Scientist: An aspartate on one of the target's helices meets both an arginine and a tyrosine from our antibody Fv. The target is the plasmid maintenance system killer protein from Deinococcus.

Target sequence: MKFEFGSAIIKDIYEQGFSSRYARKFGPEVVKGFFKVMDRIDAAADEFDLAAFRGLNYKALQGNRSHQHSLRINDQWRVVVERQQAADGTWLLVVNIEDYH

Starting Fv: VH: EVQLQESGPSLVKPSQTLSLTCSVTGDSLSDDFWSWIRKFPGNKLEYMGYILLSESNKYHPSLKSRISITRDTSKNQYYLQLNSVTTEDTATYYCASLAYDVWGAGTTVTVSS VL: DIVLTQSPATLSVTPGDSVSLSCRASQSAGFRLHWYQQKSHESPRLLIKYVFLSDSGIPSRFSGSGSGTDFTLSINSVETEDFGMYFCQQYFRAQTTFGGGTKLEIK

This is the structural model for those sequences.
């Protein structure tokens, strides 16, 4: 599934991995979880495939964040994306790694 | 505690279809990458492709014209079919979930007349 | 597609030697590069994940390093149980690629 980054911080973590200075904020397990989420986005053909990854718990956020969807890293952390429409289907803008707290 | 086990014939004739089964135990087929990998004589590994629980799949480009990976969630199994085999398809075949770092024990298939 | 080139193809060593195994990617792979060990008649065993991270239960004599296109698996003081095949592997753009392998054998 096509994606781009809406955050320079998240893009740097994706491209530099554990060498990114921003990776320290999250620690190694969250960064590893982020890579697992991104691998699944990359492998998915569309949102149907994402929804079929039950461990990701792909869902819209509530309230004033209903324009955003989340994908689970673990019980504490999630990846936040925004759905984008194009002529050839939906793609994802990856905007954050955030704590549920 | 996910365990994978390959099964199928050990000998296949050239031009036939190689069919293998991967049985998953210790957990149900989860929503992940369910892969086939083979090791040739000479110890070279080739990633053949994967299937998702949604039945979406992706294959190695060199195999795309003759490979099929399918699944049956009611049996907790997924399958490899490789059409029009030649002696160059002689290998040890593994099913694997690389996300769980789990490999089957492998099954050796010889393609010979 | 990314090609992973491992060198040397064969390393003949005496137990107690320290060795380095090379994996070179044809283009930058990022940090999603992993190392596997495969002994005779066994399934591959994950050693190192994400260039540097040892898997659970892996002896401390195994370590990974590198960045960009050049990656190294180091084995300090090779033990007799370490002989076998070593593969690097990466995930890139929804595809998995393995290197050609390095055979570590007794001299």
């Amino acid at each position: 599934m096509k994606f781009e980054f809406g955050s320079a911080i998240i893009k740097d973590i994706y491209e530099q991995g554990f060498s990114s200075r921003y990776a320290r904020k999250f620690g190694p397990e969250v960064v590893k979880g982020f890579f697992k989420v991104m691998d699944r986005i990359d492998a998915a053909a569309d949102e149907f495939d994402l929804a079929a990854f039950r461990g990701l718990n792909y869902k819209a956020l509530q309230g004033n964040r209903s324009h955003q969807h989340s994908l689970r890293i673990n019980d504490q952390w999630r990846v936040v994306v925004e759905r984008q429409q194009a002529a050839d289907g939906t793609w994802l803008l990856v905007v954050n790694i955030e704590d549920y707290h | 505690e996910v365990q994978l086990q390959e099964s199928g014939p050990s000998l296949v004739k050239p031009s036939q279809t190689l069919s293998l089964t991967c049985s998953v135990t210790g957990d149900s087929l989860s929503d992940d990458f369910w892969s086939w990998i083979r090791k040739f004589p000479g110890n070279k590994l080739e990633y053949m492709g994967y299937i998702l629980l949604s039945e979406s799949n992706k294959y190695h480009p060199s195999l795309k014209s003759r490979i099929s990976i399918t699944r049956d969630t009611s049996k907790n199994q997924y399958y490899l079919q490789l059409n029009s085999v030649t002696t160059e398809d002689t290998a040890t075949y593994y099913c694997a979930s690389l996300a769980y770092d789990v490999w089957g024990a492998g099954t050796t298939v010889t393609v010979s007349s | 597609d990314i090609v992973l080139t491992q060198s040397p193809a064969t390393l003949s060593v005496t137990p107690g030697d320290s060795v380095s195994l090379s994996c070179r990617a044809s283009q930058s792979a990022g940090f999603r590069l992993h190392w596997y060990q495969q002994k005779s008649h066994e399934s591959p065993r994950l050693l190192i994940k994400y260039v540097f991270l040892s898997d659970s239960g892996i002896p401390s004599r195994f370590s990974g390093s590198g960045s960009g296109t050049d990656f190294t698996l180091s084995i300090n003081s090779v033990e007799t149980e370490d002989f076998g095949m070593y593969f690097c592997q990466q995930y890139f753009r929804a595809q998995t690629t393995f290197g050609g392998g390095t055979k570590l054998e007794i001299k």

That aspartate is Asp39, with each chain numbered sequentially rather than by an antibody scheme.

Colleague: Every structure here is a model, and every binding effect is computed from it, not measured.

Scientist: Heavy-chain Asp32 grazes target Arg40 and Phe53. Light-chain Arg32 packs and hydrogen-bonds with target Tyr14 and salt-bridges Asp39. Heavy-chain D32F with light-chain R32L: keep or toss?

Colleague: Toss; predicted binding worsens sharply, and no reliable pose emerges. Both substitutions remove a charge near an opposite target charge, so either could be responsible.

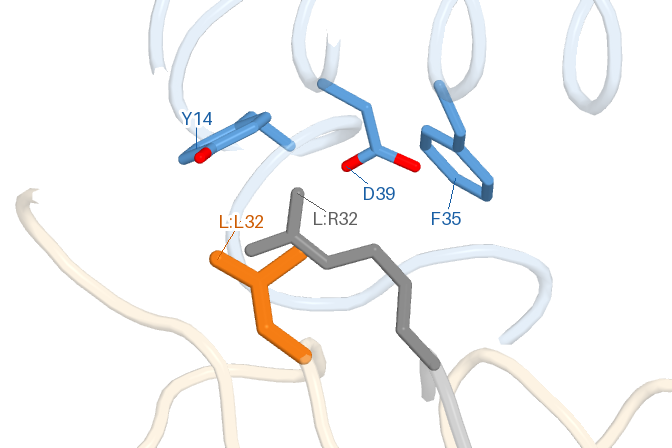
Light-chain R32L near target Tyr14, Phe35 and Asp39, with the old side chain gray, the new one orange and the target blue. Throughout, dashed lines are the polar contacts of just the one model drawn; only those that persist from model to model count as bonds in the text.

Scientist: Heavy-chain Asp31 rests against target Phe53 and Arg54, bonding to the latter's backbone. Light-chain Tyr50 lies against target Phe35. What's the likely effect of heavy-chain D31N with light-chain Y50D?

Colleague: Likely no real change in binding. Both new residues only brush those partners, though heavy-chain Phe33 and Leu53 gain packing that may compensate.

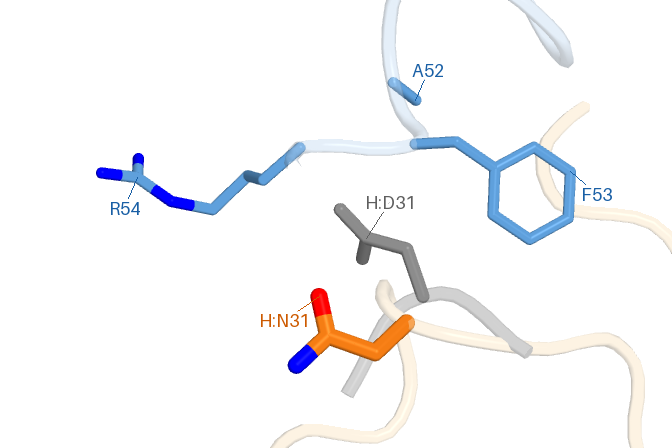
Heavy-chain D31N near target Ala52, Phe53 and Arg54.

Scientist: Heavy-chain Ser56 hydrogen-bonds to target Asp49. How does binding shift with heavy-chain S56P plus light-chain R32G, which removes the Tyr14 and Asp39 partner?

Colleague: It shifts far downward in the prediction, with no dependable pose. Light-chain Arg32 is the common loss in both large drops, but proline could also distort its loop.

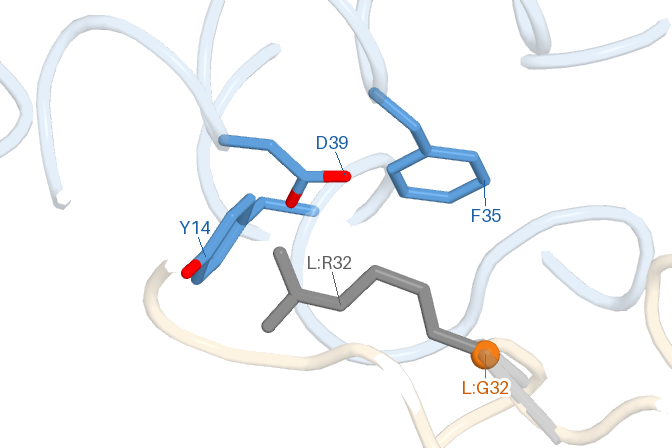
Light-chain R32G, overlaid on the earlier pose, near target Tyr14, Phe35 and Asp39.

Scientist: Heavy-chain Phe33 covers target Arg40 and Ala43, and the light-chain Ala94 backbone bonds to target Asp42. What happens to affinity with heavy-chain F33D and light-chain A94D?

Colleague: Predicted affinity falls steeply, and the pose is uncertain. Losing the ring could hurt, as could adding acids near target Asp39 and Asp42.

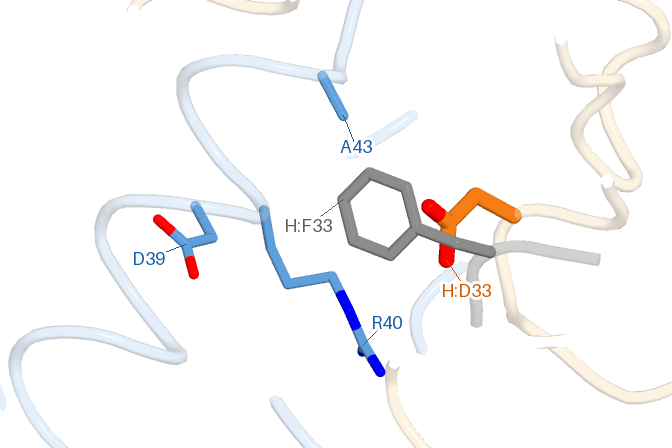
Heavy-chain F33D near target Asp39, Arg40 and Ala43.

Scientist: Heavy-chain D31V alone, replacing the contact with target Phe53 and Arg54: keep or toss?

Colleague: Either; modelled binding is essentially unaffected. Valine makes no lasting contact, suggesting the aspartate contributes little here.

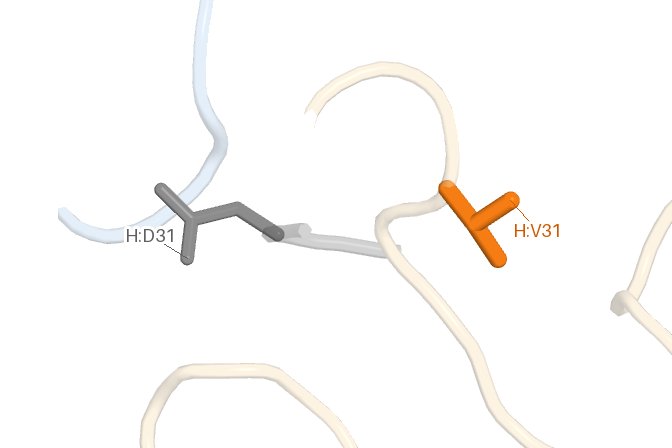
Heavy-chain D31V, with the old binder overlaid on the new pose and no target residue close enough to draw.

Scientist: And the likely effect of heavy-chain D31S, at that same contact?

Colleague: Likely no real change in binding. Serine skims target Phe53 and Arg54, and the position seems tolerant. We still hold the starting design.

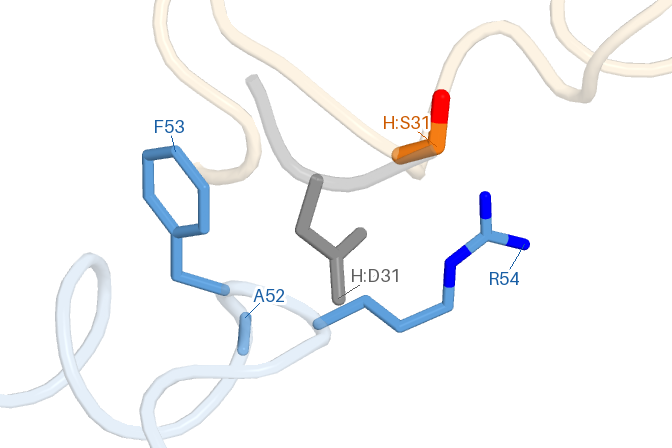
Heavy-chain D31S near target Ala52, Phe53 and Arg54.

Scientist: Can you tell me how binding shifts when light-chain Y50S removes the ring against target Phe35?

Colleague: It is predicted to shift downward. Serine touches target Phe18 instead. Lost aromatic packing is plausible, but the design with aspartate here held level, so contacts don't fully explain it.

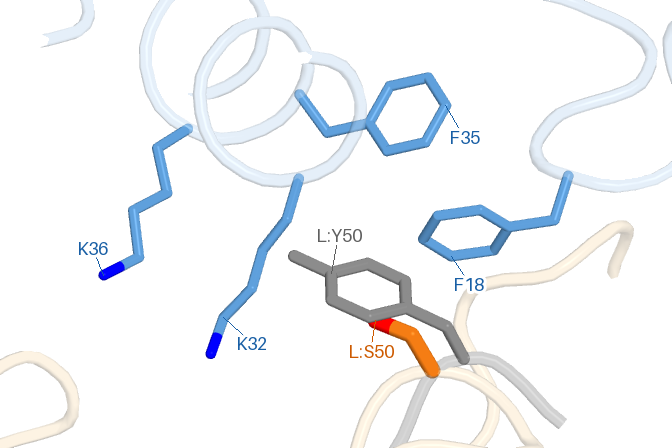
Light-chain Y50S near target Phe18, Lys32, Phe35 and Lys36.

Scientist: What happens to affinity with light-chain A94I, where the backbone bonds to target Asp42?

Colleague: Computed affinity holds steady. Isoleucine keeps that bond and adds packing on target Ala43, apparently for little benefit.

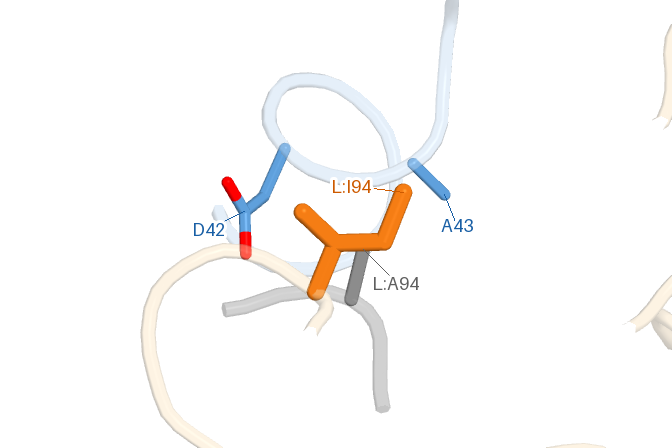
Light-chain A94I near target Asp42 and Ala43.

Scientist: Heavy-chain Ser54 touches target Phe48 and bonds to Asp49. Light-chain Phe31 lies on target Gln16 and Gly17. Heavy-chain S54T with light-chain F31M: keep or toss?

Colleague: Keep; predicted binding improves, making this the working design. The partners are unchanged, so contacts don't explain the gain. Threonine's extra methyl or methionine's flexibility might give a closer fit.

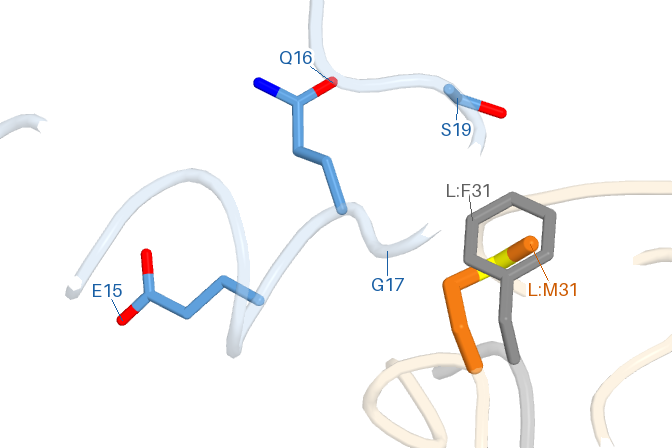
Light-chain F31M near target Glu15, Gln16, Gly17 and Ser19.

Scientist: What's the likely effect of light-chain R32K, given arginine's hold on target Tyr14 and Asp39?

Colleague: Likely no real change in binding. Lysine gives up Tyr14 but salt-bridges target Asp39 and Asp42, suggesting another long, positive side chain can serve.

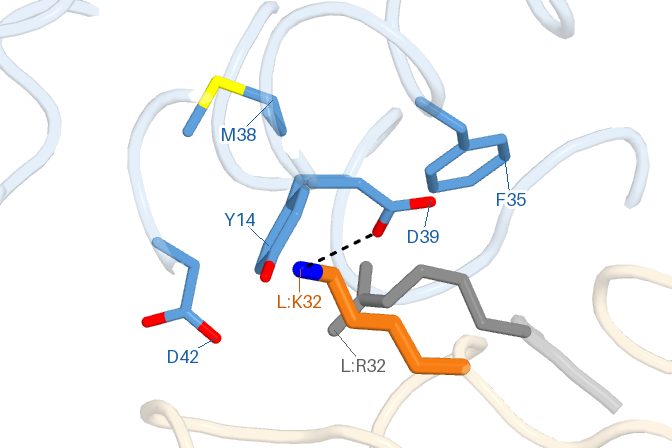
Light-chain R32K near target Tyr14, Phe35, Met38, Asp39 and Asp42.

Scientist: Heavy-chain Ala99 grazes target Arg40, and light-chain Tyr91 packs against target Asp39 and Asp42. How does binding shift with heavy-chain A99S and light-chain Y91K?

Colleague: It doesn't appreciably, in the model. Serine hydrogen-bonds to Arg40 while lysine hardly reaches Asp39, so a gain may cancel a loss. Neither is carried forward.

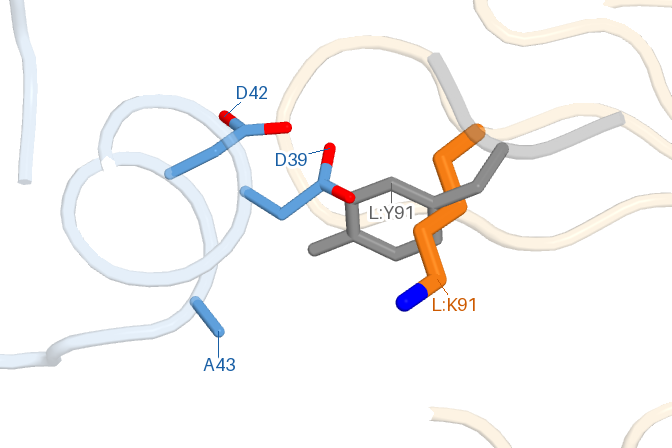
Light-chain Y91K near target Asp39, Asp42 and Ala43.

Scientist: Light-chain Met31 lies on target Gln16 and Gly17. Light-chain Tyr50 now touches target Lys32 and Phe35 and bonds to Asp39. What happens to affinity with M31R and Y50I?

Colleague: Expected affinity plunges, leaving no trustworthy pose. Isoleucine lacks tyrosine's ring and hydroxyl, and arginine adds charge against uncharged partners; either might be the cause.

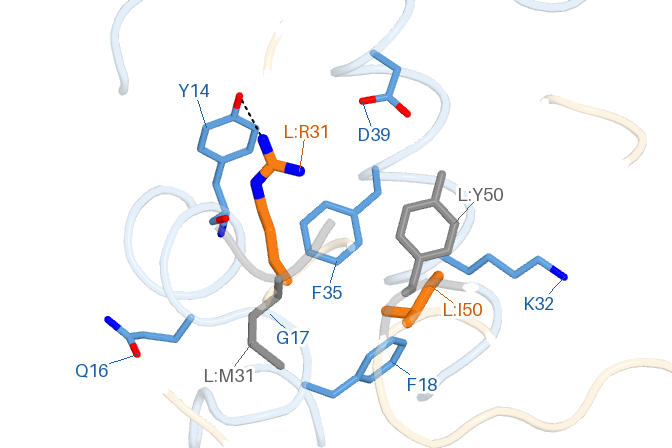
Light-chain M31R and Y50I near target Tyr14, Gln16, Gly17, Lys32, Phe35 and Asp39.

Scientist: Heavy-chain Leu98 has no consistent target contact. L98Y: keep or toss?

Colleague: Keep; predicted binding improves, and this becomes the working design. Tyrosine packs and hydrogen-bonds with target Asp39, probably because it reaches farther. That seemingly outweighs light-chain Arg32 and Tyr50 losing their bonds to Asp39.

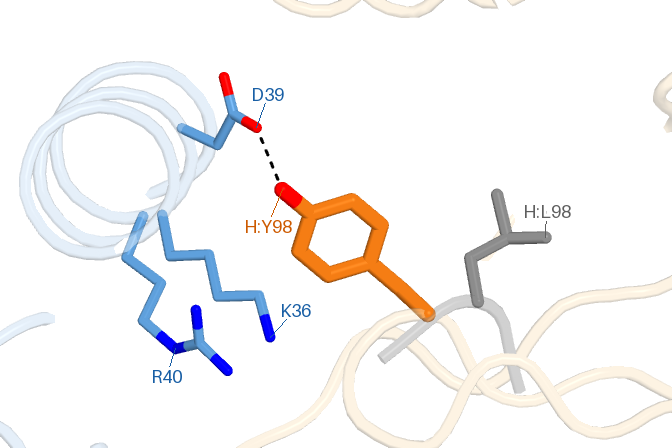
Heavy-chain L98Y near target Lys36, Asp39 and Arg40.

Scientist: Light-chain Arg32 now bonds to the target Tyr14 backbone and packs against Tyr14 and Phe35. Light-chain Tyr50 touches target Phe18, Lys32 and Phe35. What's the likely effect of R32V with Y50H?

Colleague: Likely a loss in binding. Valine scarcely reaches Tyr14 or Asp39. Histidine keeps Phe35 and bonds to Asp39 but loses Phe18 and Lys32. Both may be too short.

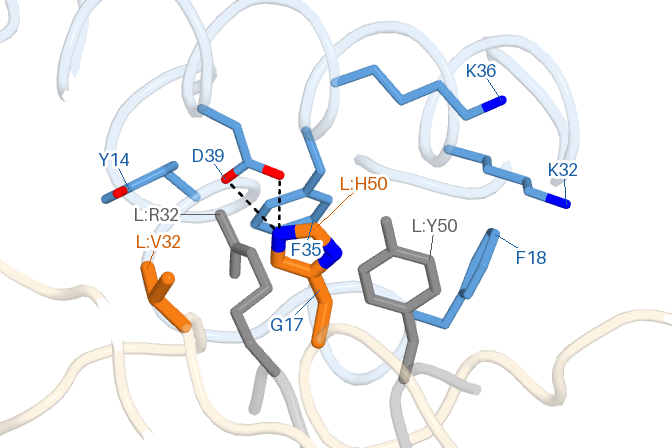
Light-chain Y50H and R32V near target Tyr14, Phe18, Lys32, Phe35 and Asp39.

Scientist: Light-chain Phe92 packs against target Tyr14. How does binding shift with F92N plus light-chain Y50E, replacing the ring beside target Phe18, Lys32 and Phe35?

Colleague: Downward, by prediction. Glutamate retains only Phe35, and asparagine merely brushes target Asp42. Light-chain Arg32 regains Asp39 but leaves Tyr14, so reduced packing on the target's aromatics may be the cost.

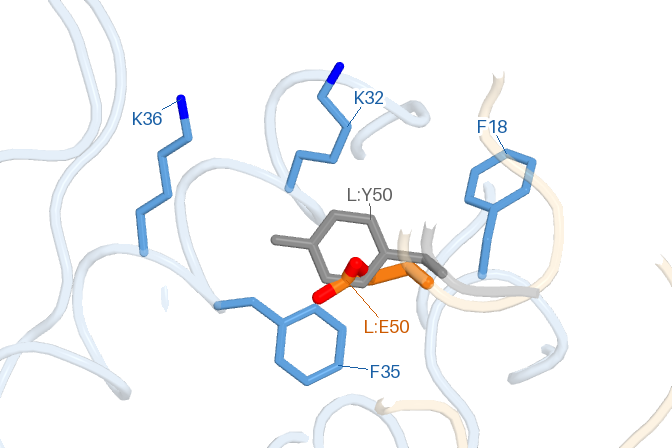
Light-chain Y50E near target Phe18, Lys32, Phe35 and Lys36.

Scientist: Heavy-chain Thr54 touches target Phe48 and bonds to Asp49, while the light-chain Arg93 backbone bonds to target Asp42. What happens to affinity with heavy-chain T54K and light-chain R93E?

Colleague: Predicted affinity falls a long way, with no convincing pose. Lysine may crowd a spot that suits small hydroxyl residues, or glutamate may repel Asp42.

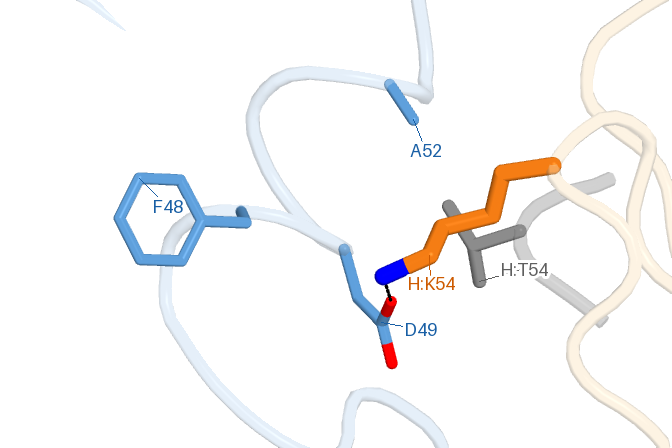
Heavy-chain T54K near target Phe48, Asp49 and Ala52.

Scientist: Heavy-chain Leu52 packs against target Asp49 and Phe53, and heavy-chain Ala99 now has no stable contact. L52T with A99D: keep or toss?

Colleague: Keep; predicted binding improves. Threonine hydrogen-bonds to Asp49, and aspartate just reaches target Arg40, whose charge it may complement. Heavy-chain Asp31 gains a salt bridge to target Arg54, while heavy-chain Ser56 and Tyr98 lose their bonds to Asp49 and Asp39. Neither substitution can take sole credit.

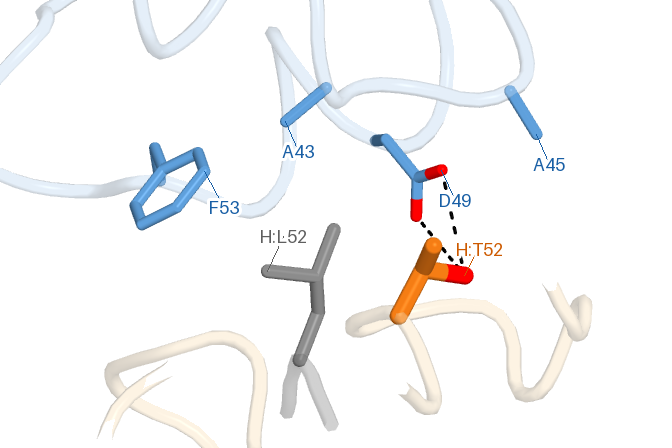
Heavy-chain L52T near target Ala43, Ala45, Asp49 and Phe53.

Scientist: Which design is best overall?

Colleague: That one, combining heavy-chain L52T, S54T, L98Y and A99D with light-chain F31M. Its modelled interface is confident, and its predicted binding far exceeds the start's.

Final Fv: VH: EVQLQESGPSLVKPSQTLSLTCSVTGDSLSDDFWSWIRKFPGNKLEYMGYITLTESNKYHPSLKSRISITRDTSKNQYYLQLNSVTTEDTATYYCASYDYDVWGAGTTVTVSS VL: DIVLTQSPATLSVTPGDSVSLSCRASQSAGMRLHWYQQKSHESPRLLIKYVFLSDSGIPSRFSGSGSGTDFTLSINSVETEDFGMYFCQQYFRAQTTFGGGTKLEIK

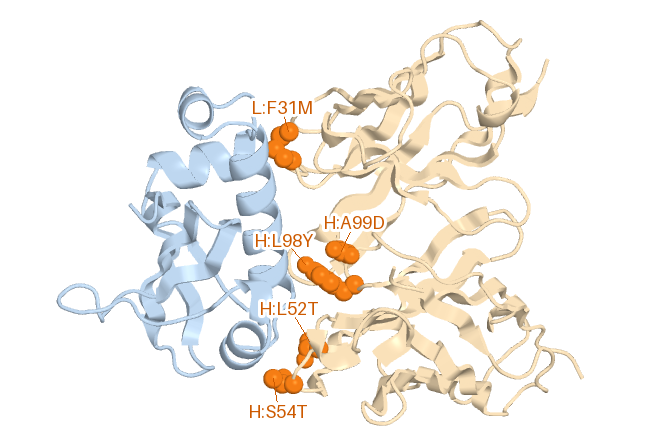
The final complex, with the target pale blue, the binder pale orange and changed side chains as orange spheres.

Scientist: So what does this target want?

Colleague: The predictions favor small hydroxyl residues at heavy-chain 52 and 54, bonding to target Asp49. They favor aromatics at heavy-chain 33 and 98, over target Ala43 and its neighbors, and acids such as heavy-chain Asp32 near target Arg40. On the light chain, they favor arginine or lysine at 32 facing target Asp39, tyrosine at 50 against target Phe35, and methionine at 31 over target Gln16 and Gly17. Heavy-chain 31 is forgiving.

They disfavor short, uncharged residues at light-chain 32, most replacements of light-chain Tyr50, new acids near target Asp42 and lysine at heavy-chain 54. Most of those warnings come from paired substitutions, so individual blame remains uncertain.